# An antibody Fv against ZapA, substitution by substitution

Our target was the cell division protein ZapA from Bacteroidota, with this sequence: MDDVMKIHLLIDNERYPLTIRREDELLYRNAAKQIDNKLNKYRSRFPDFSPTRHWAMAALELAFENISMKDKNNTEPYQEKLKELTKEIEQYLSKNG

Our starting binder was this antibody Fv: VH: EVQLVQSGAEVKKPGESLKISCKGSGYTDDYDDVGWVRQMPGKGLEWMGIIYSSDSDTRYSPSFQGQVTISADKSITTAYLQWSSLKASDTAMYYCAREVYYGDEPVLYWGQGTLVTVSS VL: DIVMTQTPLSSPVTLGQPASISCRSSQSLLHIDGDNSLSWLQQRPGQPPRLLIYKASNRASGVPDRFSGSGAGTDFTLKISRVEAEDVGVYYCMQDKKLPLTFGGGTKVEIK

Modelled complex:
Amino acid sequence: MDDVMKIHLLIDNERYPLTIRREDELLYRNAAKQIDNKLNKYRSRFPDFSPTRHWAMAALELAFENISMKDKNNTEPYQEKLKELTKEIEQYLSKNG
Amino acid sequence: EVQLVQSGAEVKKPGESLKISCKGSGYTDDYDDVGWVRQMPGKGLEWMGIIYSSDSDTRYSPSFQGQVTISADKSITTAYLQWSSLKASDTAMYYCAREVYYGDEPVLYWGQGTLVTVSS
Amino acid sequence: DIVMTQTPLSSPVTLGQPASISCRSSQSLLHIDGDNSLSWLQQRPGQPPRLLIYKASNRASGVPDRFSGSGAGTDFTLKISRVEAEDVGVYYCMQDKKLPLTFGGGTKVEIK
């Protein structure tokens, strides 16, 4: 059973209506808090920036962190090596088989 | 039936502390978010703040930040509103309220109100 | 803060006649889901408030069809097509798009 619930997720004092799985509630709330923490950081460091610039910097930081995590877990070099080994094995089997 | 039952009326003197309660009943679990609303005598409604009991996050109206403490005990489905030092201007009716969704329809449950009178 | 301005402050009405209450917000209440985050509450004398209308125009369960809500963005209206004795009380609009939640100042409906 998918135990779903409706919440109003709070981001920058705005209430966003969402239907989520109950098991994901804390993840959503923690993600919203992470966004708020980054916004508050940029407001404190750059109080003369527009709210749009504060949001842009928060979004850039989150996107960079996400891409950085994907690069650490990127299996593309491993997949290329597997393709090379597969070709070598296939060539060997063709000659001996 | 879902109900919110508030603690009884209070008569207090300035400087005294007070904690009033809002207990949910008629459902089985998860008392997630409870809001508090003040209504001064003969006046309109004022939102004071809300608690999300899933993570104990509390948010206050700027007018009430630092003036009251909102808390909850999820194990007994009860939310609280408390003052460390009451003022005569705290004389008012205090309501708790909770929104519950049935599909896409919100149902807004209100407590019966707790009258707090603060006078010397 | 989103300021909610309600008119009139008082609406004395003859039984069976219509009543109309206006609410204006200082910012649009239209949210990303396409709904307006505007509710109407009724507070009968000596009672807690009760939800009448949600998302600007939807009647809550158990609310008579003589109550209707309309409007979008910043301008909203509650209408009672034929006022009955039980409709006496104070009516509030409320926004729940942004914290702090804010109410209109209230409109007292009374029988004259």

The site had two parts. Target strands supplied Lys6, His8, Leu10 and the stretch from Glu14 to Leu18, with Asn13 in a connecting loop. A helical face supplied Arg22, Glu25, Leu26, Arg29, Asn30, Lys33 and Asp36.

Nobody measured binding here; every structure and outcome was a computed prediction. Each trial altered the template, meaning the best design so far, and was compared with it. Binder residues carry HC for heavy chain or LC for light chain, numbered sequentially along each, and residues without a chain label belong to the target.

## The strands and the neighbouring helix

Trial 1 combined HC Tyr101His + HC Asp104Thr + LC Asp96Thr. In CDR-H3, the tyrosine had rested against target Lys6 and His8, hydrogen bonding to the latter, while HC Asp104 formed a salt bridge with Lys6. LC Asp96, in CDR-L3, had held Arg15 through a salt bridge and a backbone hydrogen bond. In the prediction, the combination seemed to hurt binding. Both salt bridges vanished, and HC His101 reached only Lys6. Those losses plausibly mattered, although no single substitution could be blamed.

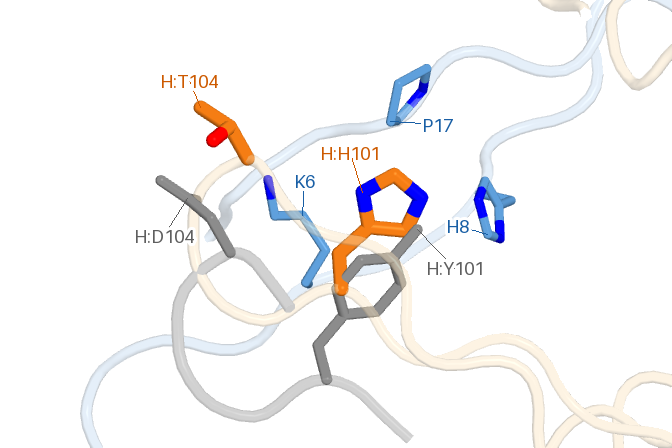
HC Tyr101His + HC Asp104Thr with target Lys6, His8 and Pro17, showing old side chains in gray, new ones in orange and target residues in blue. Only one of the repeated predictions is pictured each time, with dashes for its possible hydrogen bonds; the text counts only contacts that most of the models share.

Trial 2 made HC Asp104Glu, lengthening the acid paired with Lys6. This binder roughly matched the template in predicted binding. The salt bridge survived, suggesting that either length could bring a negative charge to the flexible lysine.

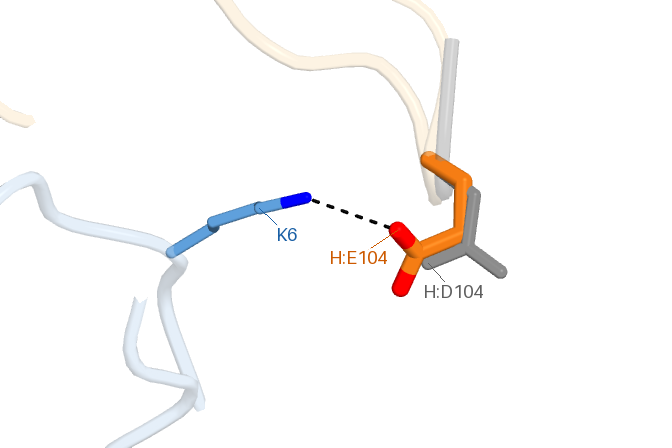
HC Asp104Glu with target Lys6.

Trial 3 made HC Arg59Lys in CDR-H2, where the arginine had lain against Leu10. Modelled against the target, the variant showed essentially no change in affinity. Lysine touched Leu10 too, probably because both side chains offer a hydrocarbon stem beneath their charge.

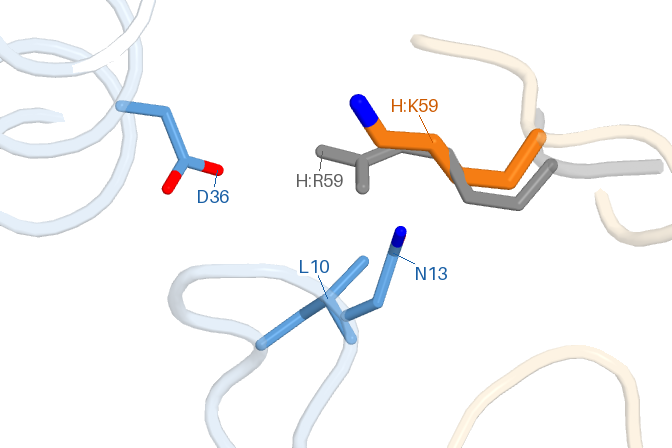
HC Arg59Lys with target Leu10, Asn13 and Asp36.

Trial 4, HC Asp55Asn, neutralized a CDR-H2 acid that had paired with Lys33 on the helix. Its computed effect on binding was negligible. The asparagine hydrogen bonded to Asn30 and the backbone of Arg29, while HC Tyr52 met Arg29 and HC Glu99 bonded to His8. These gains may have offset the lost salt bridge.

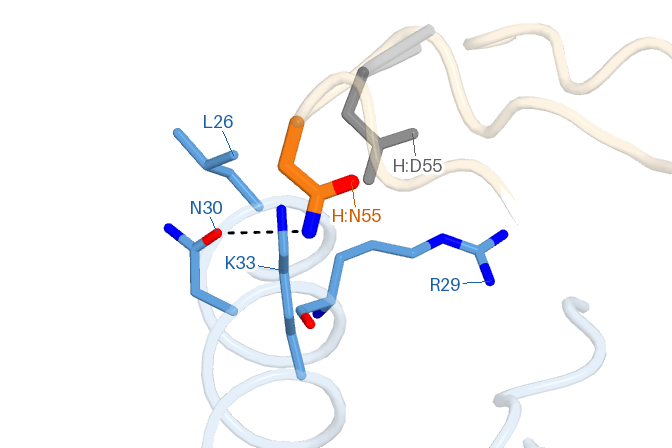
HC Asp55Asn with target Leu26, Arg29, Asn30 and Lys33.

Trial 5, LC Asp96Tyr, put an aromatic ring in place of the CDR-L3 acid holding Arg15. It seemed binding-neutral in the model. The salt bridge went but the backbone hydrogen bond stayed; elsewhere, HC Asp29 paired with Arg22 and LC His31 leaned on Arg15. The charge was apparently dispensable, perhaps because HC Glu99 also served that arginine.

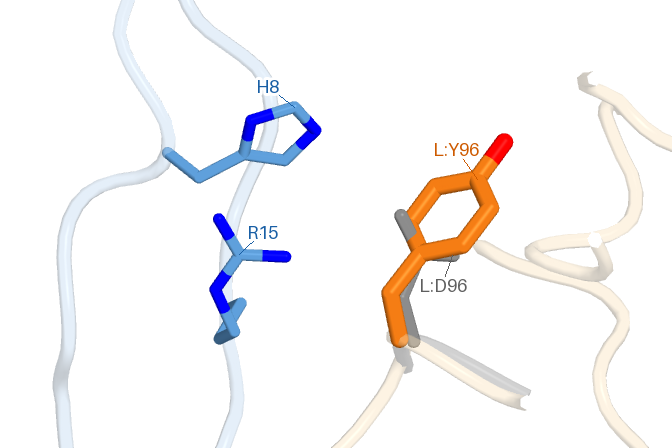
LC Asp96Tyr with target His8 and Arg15.

Trial 6 made HC Asp32His in CDR-H1, at a position with no lasting target contact. The resulting binder was predicted to perform about as well as the template. LC His31 gained contact with Arg15, but the new histidine found no partner, which probably explained the indifference.

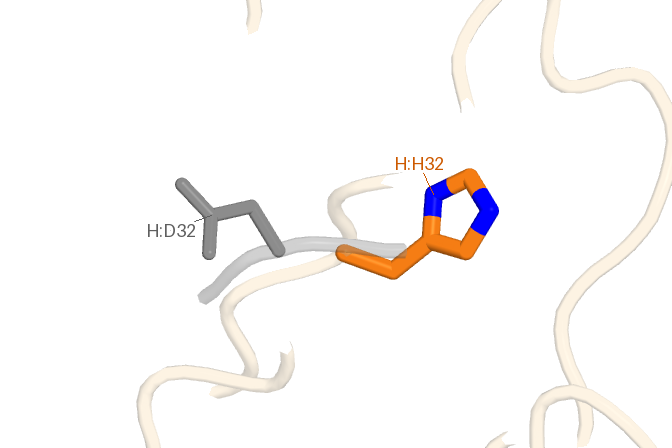
HC Asp32His, with the old binder overlaid on the new pose and no target residue near enough to draw.

Trial 7 made LC Lys98Gln in CDR-L3, where the lysine had rested on Glu14. Computed affinity hardly moved. Glutamine only grazed Asn13, Glu14 and Arg15, so the lysine's packing had likely contributed little. The starting design remained our template.

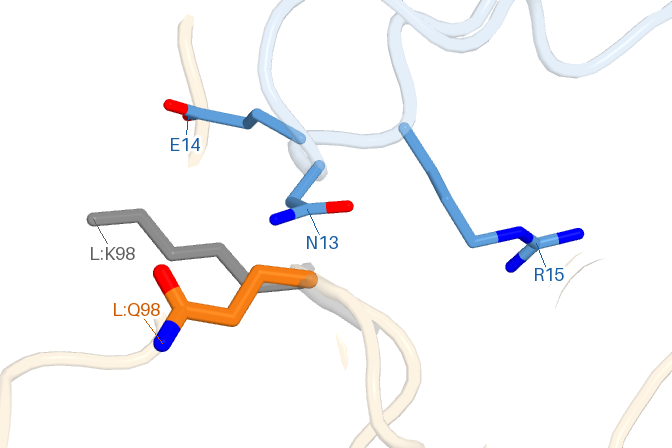
LC Lys98Gln with target Asn13, Glu14 and Arg15.

## The helical face and the Pro17 patch

Trial 8 combined HC Ser54Tyr + HC Ser56Asn in CDR-H2. The first serine had hydrogen bonded to Glu25 and Arg29, while the second had no regular partner. The predicted effect on binding was favorable, and this became the template.

HC Tyr54 lay against Leu26 and Arg29 and hydrogen bonded to Asn30, whereas HC Asn56 stayed unengaged. HC Tyr52 met Leu10, LC His31 met Arg15, and packing against Lys33 passed from HC Asp57 to HC Asp55. A ring that covers nonpolar surface while offering a hydroxyl plausibly suited this mixed patch, though the tyrosine was not tested alone.

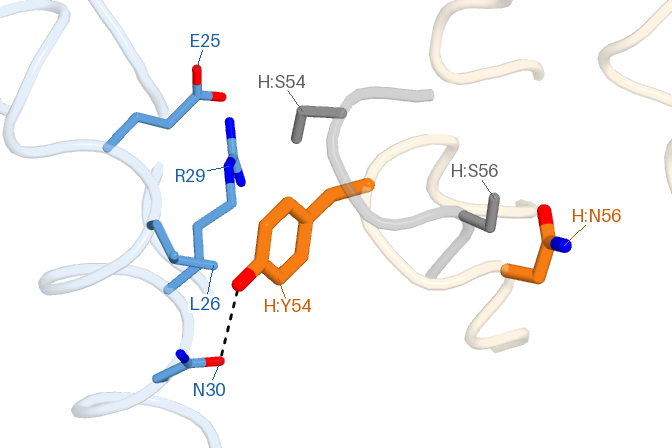
HC Ser54Tyr + HC Ser56Asn with target Glu25, Leu26, Arg29 and Asn30.

Trial 9 made LC Asp33Asn in CDR-L1, where the aspartate had sat against Pro17. This seemed to hurt modelled binding, and it was dropped. Asparagine merely brushed Pro17, and packing was lost between LC Ile32 and Tyr16, LC His31 and Arg15, and HC Asp55 and Lys33. Since the two side chains are similar in size, the acid may have helped position its loop.

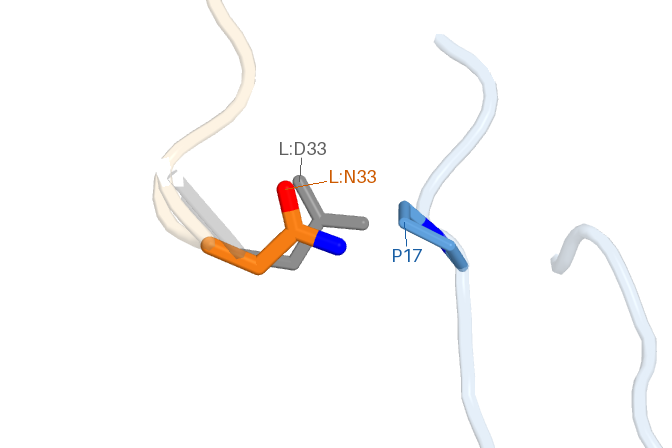
LC Asp33Asn with target Pro17.

Trial 10 combined HC Tyr54Thr + HC Asp57Pro. The tyrosine had engaged Leu26, Arg29 and Asn30, and in this template the aspartate formed a salt bridge with Lys33. This binder underperformed the template in predicted binding and was set aside. Threonine retained only Arg29, and proline made no stable contact. Reduced helix coverage, the missing charge or proline's constraint on the backbone could each have contributed.

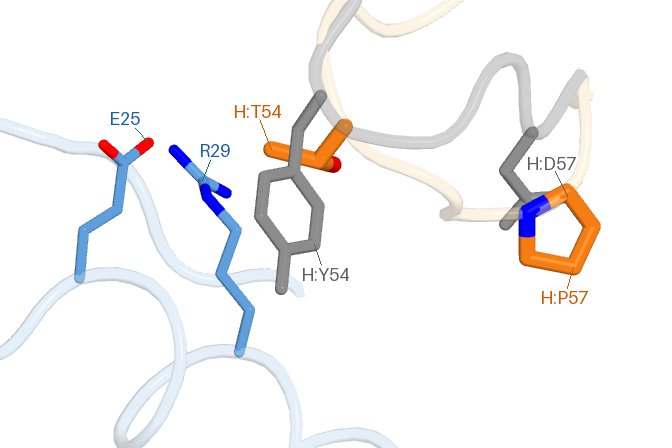
HC Tyr54Thr + HC Asp57Pro with target Glu25 and Arg29, the old binder overlaid on the new pose.

Trial 11 combined HC Tyr54Leu + HC Arg59Leu + HC Gly103Asp. The tyrosine had held that same helix patch, the arginine had touched Leu10 and paired with Asp36, and the CDR-H3 glycine had skimmed Lys6. The variant showed a large loss in computed affinity, so the template stood.

HC Leu54 contacted Glu25 and Leu26 without bonding to Asn30, HC Leu59 kept Leu10 but lost Asp36, and HC Asp103 found no partner. Other contacts shifted too, with HC Tyr52 moving from Leu10 to Arg29. Leucine's lack of polar groups may have been costly, as may the loss of glycine's flexibility.

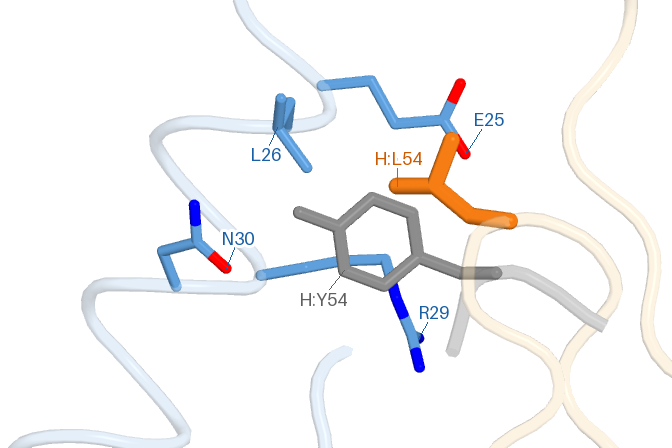
HC Tyr54Leu with target Glu25, Leu26, Arg29 and Asn30.

## Arg15 and the surrounding loops

Trial 12 made HC Asp33Glu, lengthening a CDR-H1 acid that had no persistent target contact. Its modelled effect on binding was favorable, and it joined the template. Glutamate formed a salt bridge with Arg15, probably thanks to its extra methylene. HC Tyr31 also settled against Glu25, Leu26 and Arg29 as HC Tyr54 released Arg29, so some of the benefit may have been indirect.

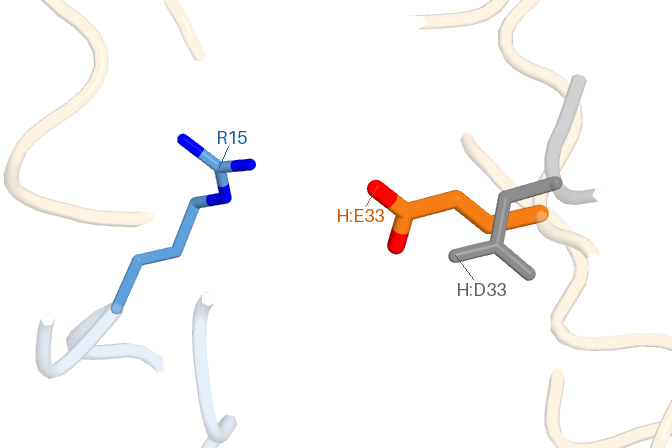
HC Asp33Glu with target Arg15.

Trial 13 combined LC His31Asn + LC Ile32Phe in CDR-L1. The histidine had lain along Glu14 through Pro17, hydrogen bonding to Glu14 and the backbone of Arg15; the isoleucine had touched Tyr16 and Pro17. The pair appeared to weaken predicted binding and was not kept. Asparagine preserved only the backbone bond and the Pro17 contact, phenylalanine added Leu18, and LC Asp96 stopped packing against Arg15. Thinner coverage of the strand may have mattered in this setting, but neither substitution was isolated.

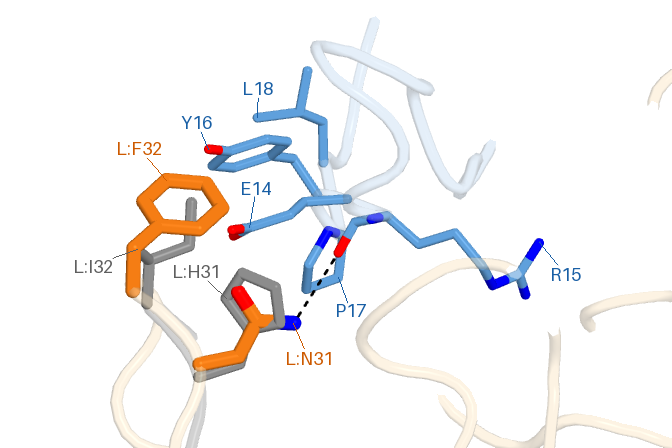
LC His31Asn + LC Ile32Phe with target Glu14, Arg15, Tyr16, Pro17 and Leu18.

Trial 14 made HC Val107His in CDR-H3, where the valine had no sustained contact with ZapA. This binder came out about level with the template in computed binding and was not adopted. Histidine was equally unengaged, suggesting a position outside the working interface.

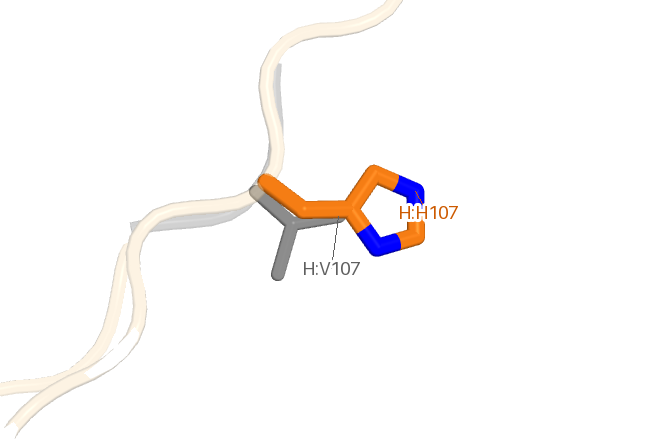
HC Val107His, with no target residue near enough to draw.

Trial 15 combined HC Asp32Trp + HC Tyr102Glu + LC His31Asn. Neither HC residue, in CDR-H1 and CDR-H3 respectively, had consistently touched the target, while the histidine had spanned Glu14 through Pro17. The variant showed a gain in predicted affinity, and all three substitutions entered the template.

The new HC residues still had no steady partners, and LC Asn31 again kept only Pro17 and the Arg15 backbone. Elsewhere, HC Tyr54 regained Arg29 and LC Lys98 formed a salt bridge with Glu14, although HC Asp30 approached the similarly charged Glu25. The substituted residues' own contacts did not explain the gain.

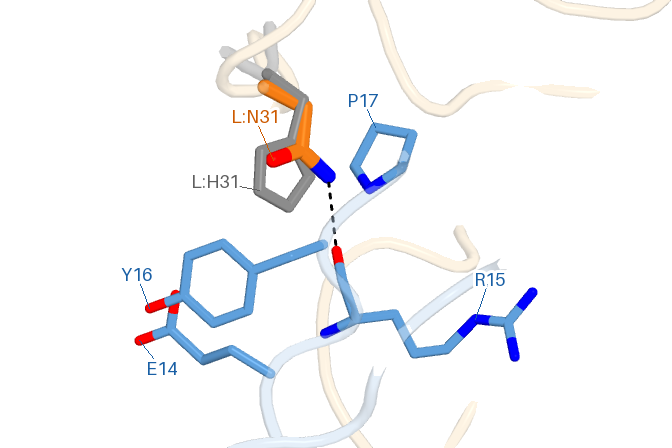
LC His31Asn with target Glu14, Arg15, Tyr16 and Pro17.

## The light chain along Asn13 to Leu18

Trial 16 made LC Asp96Thr alone. The aspartate had held Arg15 by packing, a salt bridge and a backbone hydrogen bond. The substitution looked binding-neutral in the prediction, leaving the template unchanged. Threonine kept just the backbone bond. HC Tyr101 gained Ile7 and a hydrogen bond to His8, while HC Asp104 lost packing against Lys6 and LC Lys98 lost its Glu14 salt bridge. As with tyrosine at this position, the backbone bond seemed sufficient.

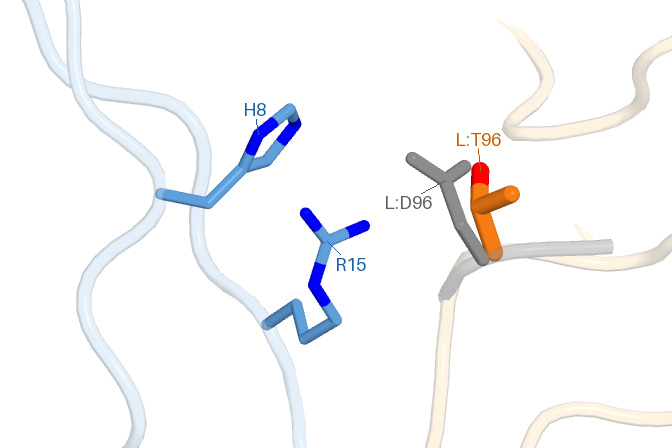
LC Asp96Thr with target His8 and Arg15.

Trial 17 combined LC Asn31Trp + LC Leu99Tyr. The asparagine had touched Pro17 and bonded to the Arg15 backbone. The CDR-L3 leucine had nestled against Leu10 and Asn13, with a backbone-to-backbone hydrogen bond to the latter. This binder fell far short of the template in predicted binding and was discarded.

Both hydrogen bonds persisted, tryptophan added Glu14 and Tyr16, and tyrosine added Arg15. The LC Lys98 salt bridge disappeared, but that loss had been tolerated in trial 16. Contacts therefore explained little; strain from the bulky rings was one possibility.

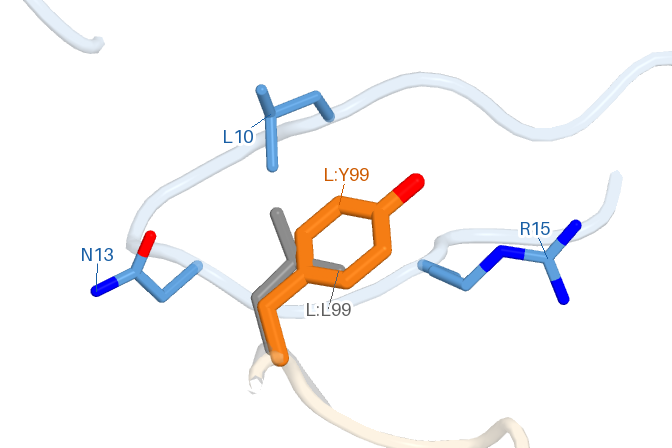
LC Leu99Tyr with target Leu10, Asn13 and Arg15.

Trial 18 combined LC Ile32Phe + LC Asp96Thr, replacing the isoleucine against Tyr16 and Pro17 and the acid paired with Arg15. Modelled affinity was essentially unchanged, and the template stayed. Phenylalanine again extended to Leu18, threonine kept only the backbone bond, and HC Tyr101 and HC Asp104 shifted contacts as in trial 16. Since threonine alone had also been neutral, reaching Leu18 apparently added little.

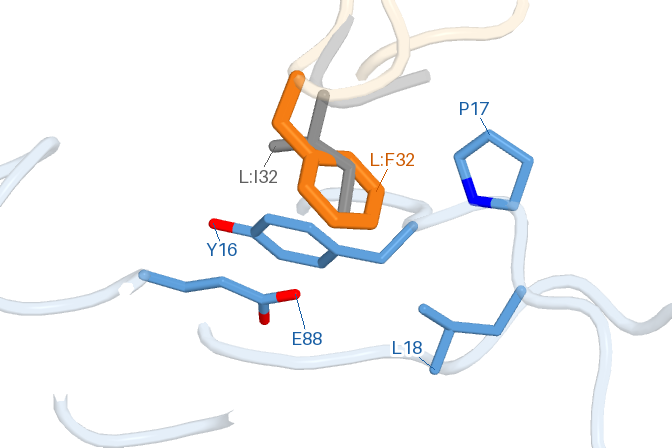
LC Ile32Phe with target Tyr16, Pro17, Leu18 and Glu88, the old binder overlaid on the new pose.

## The interface as a whole

The best design overall was the template from trial 15: VH: EVQLVQSGAEVKKPGESLKISCKGSGYTDDYWEVGWVRQMPGKGLEWMGIIYSYDNDTRYSPSFQGQVTISADKSITTAYLQWSSLKASDTAMYYCAREVYEGDEPVLYWGQGTLVTVSS VL: DIVMTQTPLSSPVTLGQPASISCRSSQSLLNIDGDNSLSWLQQRPGQPPRLLIYKASNRASGVPDRFSGSGAGTDFTLKISRVEAEDVGVYYCMQDKKLPLTFGGGTKVEIK

It carried HC Asp32Trp + HC Asp33Glu + HC Ser54Tyr + HC Ser56Asn + HC Tyr102Glu + LC His31Asn. Its predicted binding was far better than that of the starting design, and its interface was modelled with confidence.

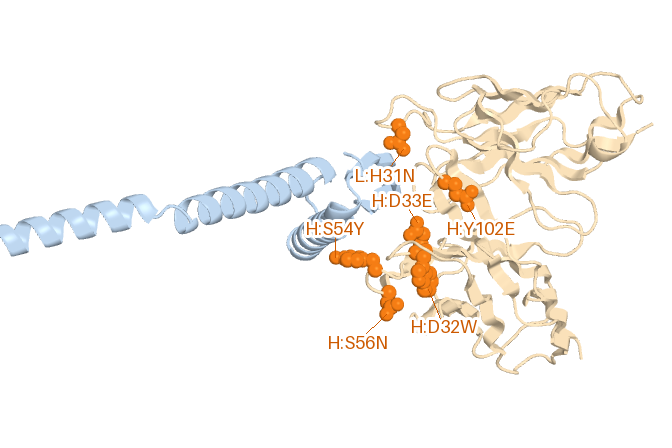
The whole final complex, with the target in pale blue, the binder in pale orange and side chains that differ from the start as orange spheres.

So what did ZapA want from a binder? On the helix, the predictions favored aromatic coverage with polar partners alongside: tyrosine at HC 54 over Leu26, Arg29 and Asn30, and HC Tyr31 against Glu25 and Arg29. Acids at HC 55 and HC 57 faced Lys33, and HC Arg59 spanned Leu10 and Asp36, although asparagine at HC 55 and lysine at HC 59 were each tolerated in the starting design.

On the strands, the favored designs kept backbone hydrogen bonds from the LC loops to Asn13 and Arg15, leucine at LC 99 against Leu10, tyrosine at HC 101 by His8, and an acid at HC 104 for Lys6. Near Arg15, HC Glu99 supplied a salt bridge, while the charge at LC 96 was optional. Glutamate was preferred to aspartate at HC 33, though its own salt bridge was not among the final contacts.

The predictions argued against neutralizing LC Asp33, and against combinations that stripped the CDR-H3 contacts with Lys6 and His8, replaced HC Tyr54 along with a charged neighbour, or put large rings at both LC 31 and LC 99. Asparagine at LC 31 appeared in both a loss and a gain, so it had to be judged with its accompanying substitutions. Along this strand, simply touching more of the target was not enough to improve predicted binding.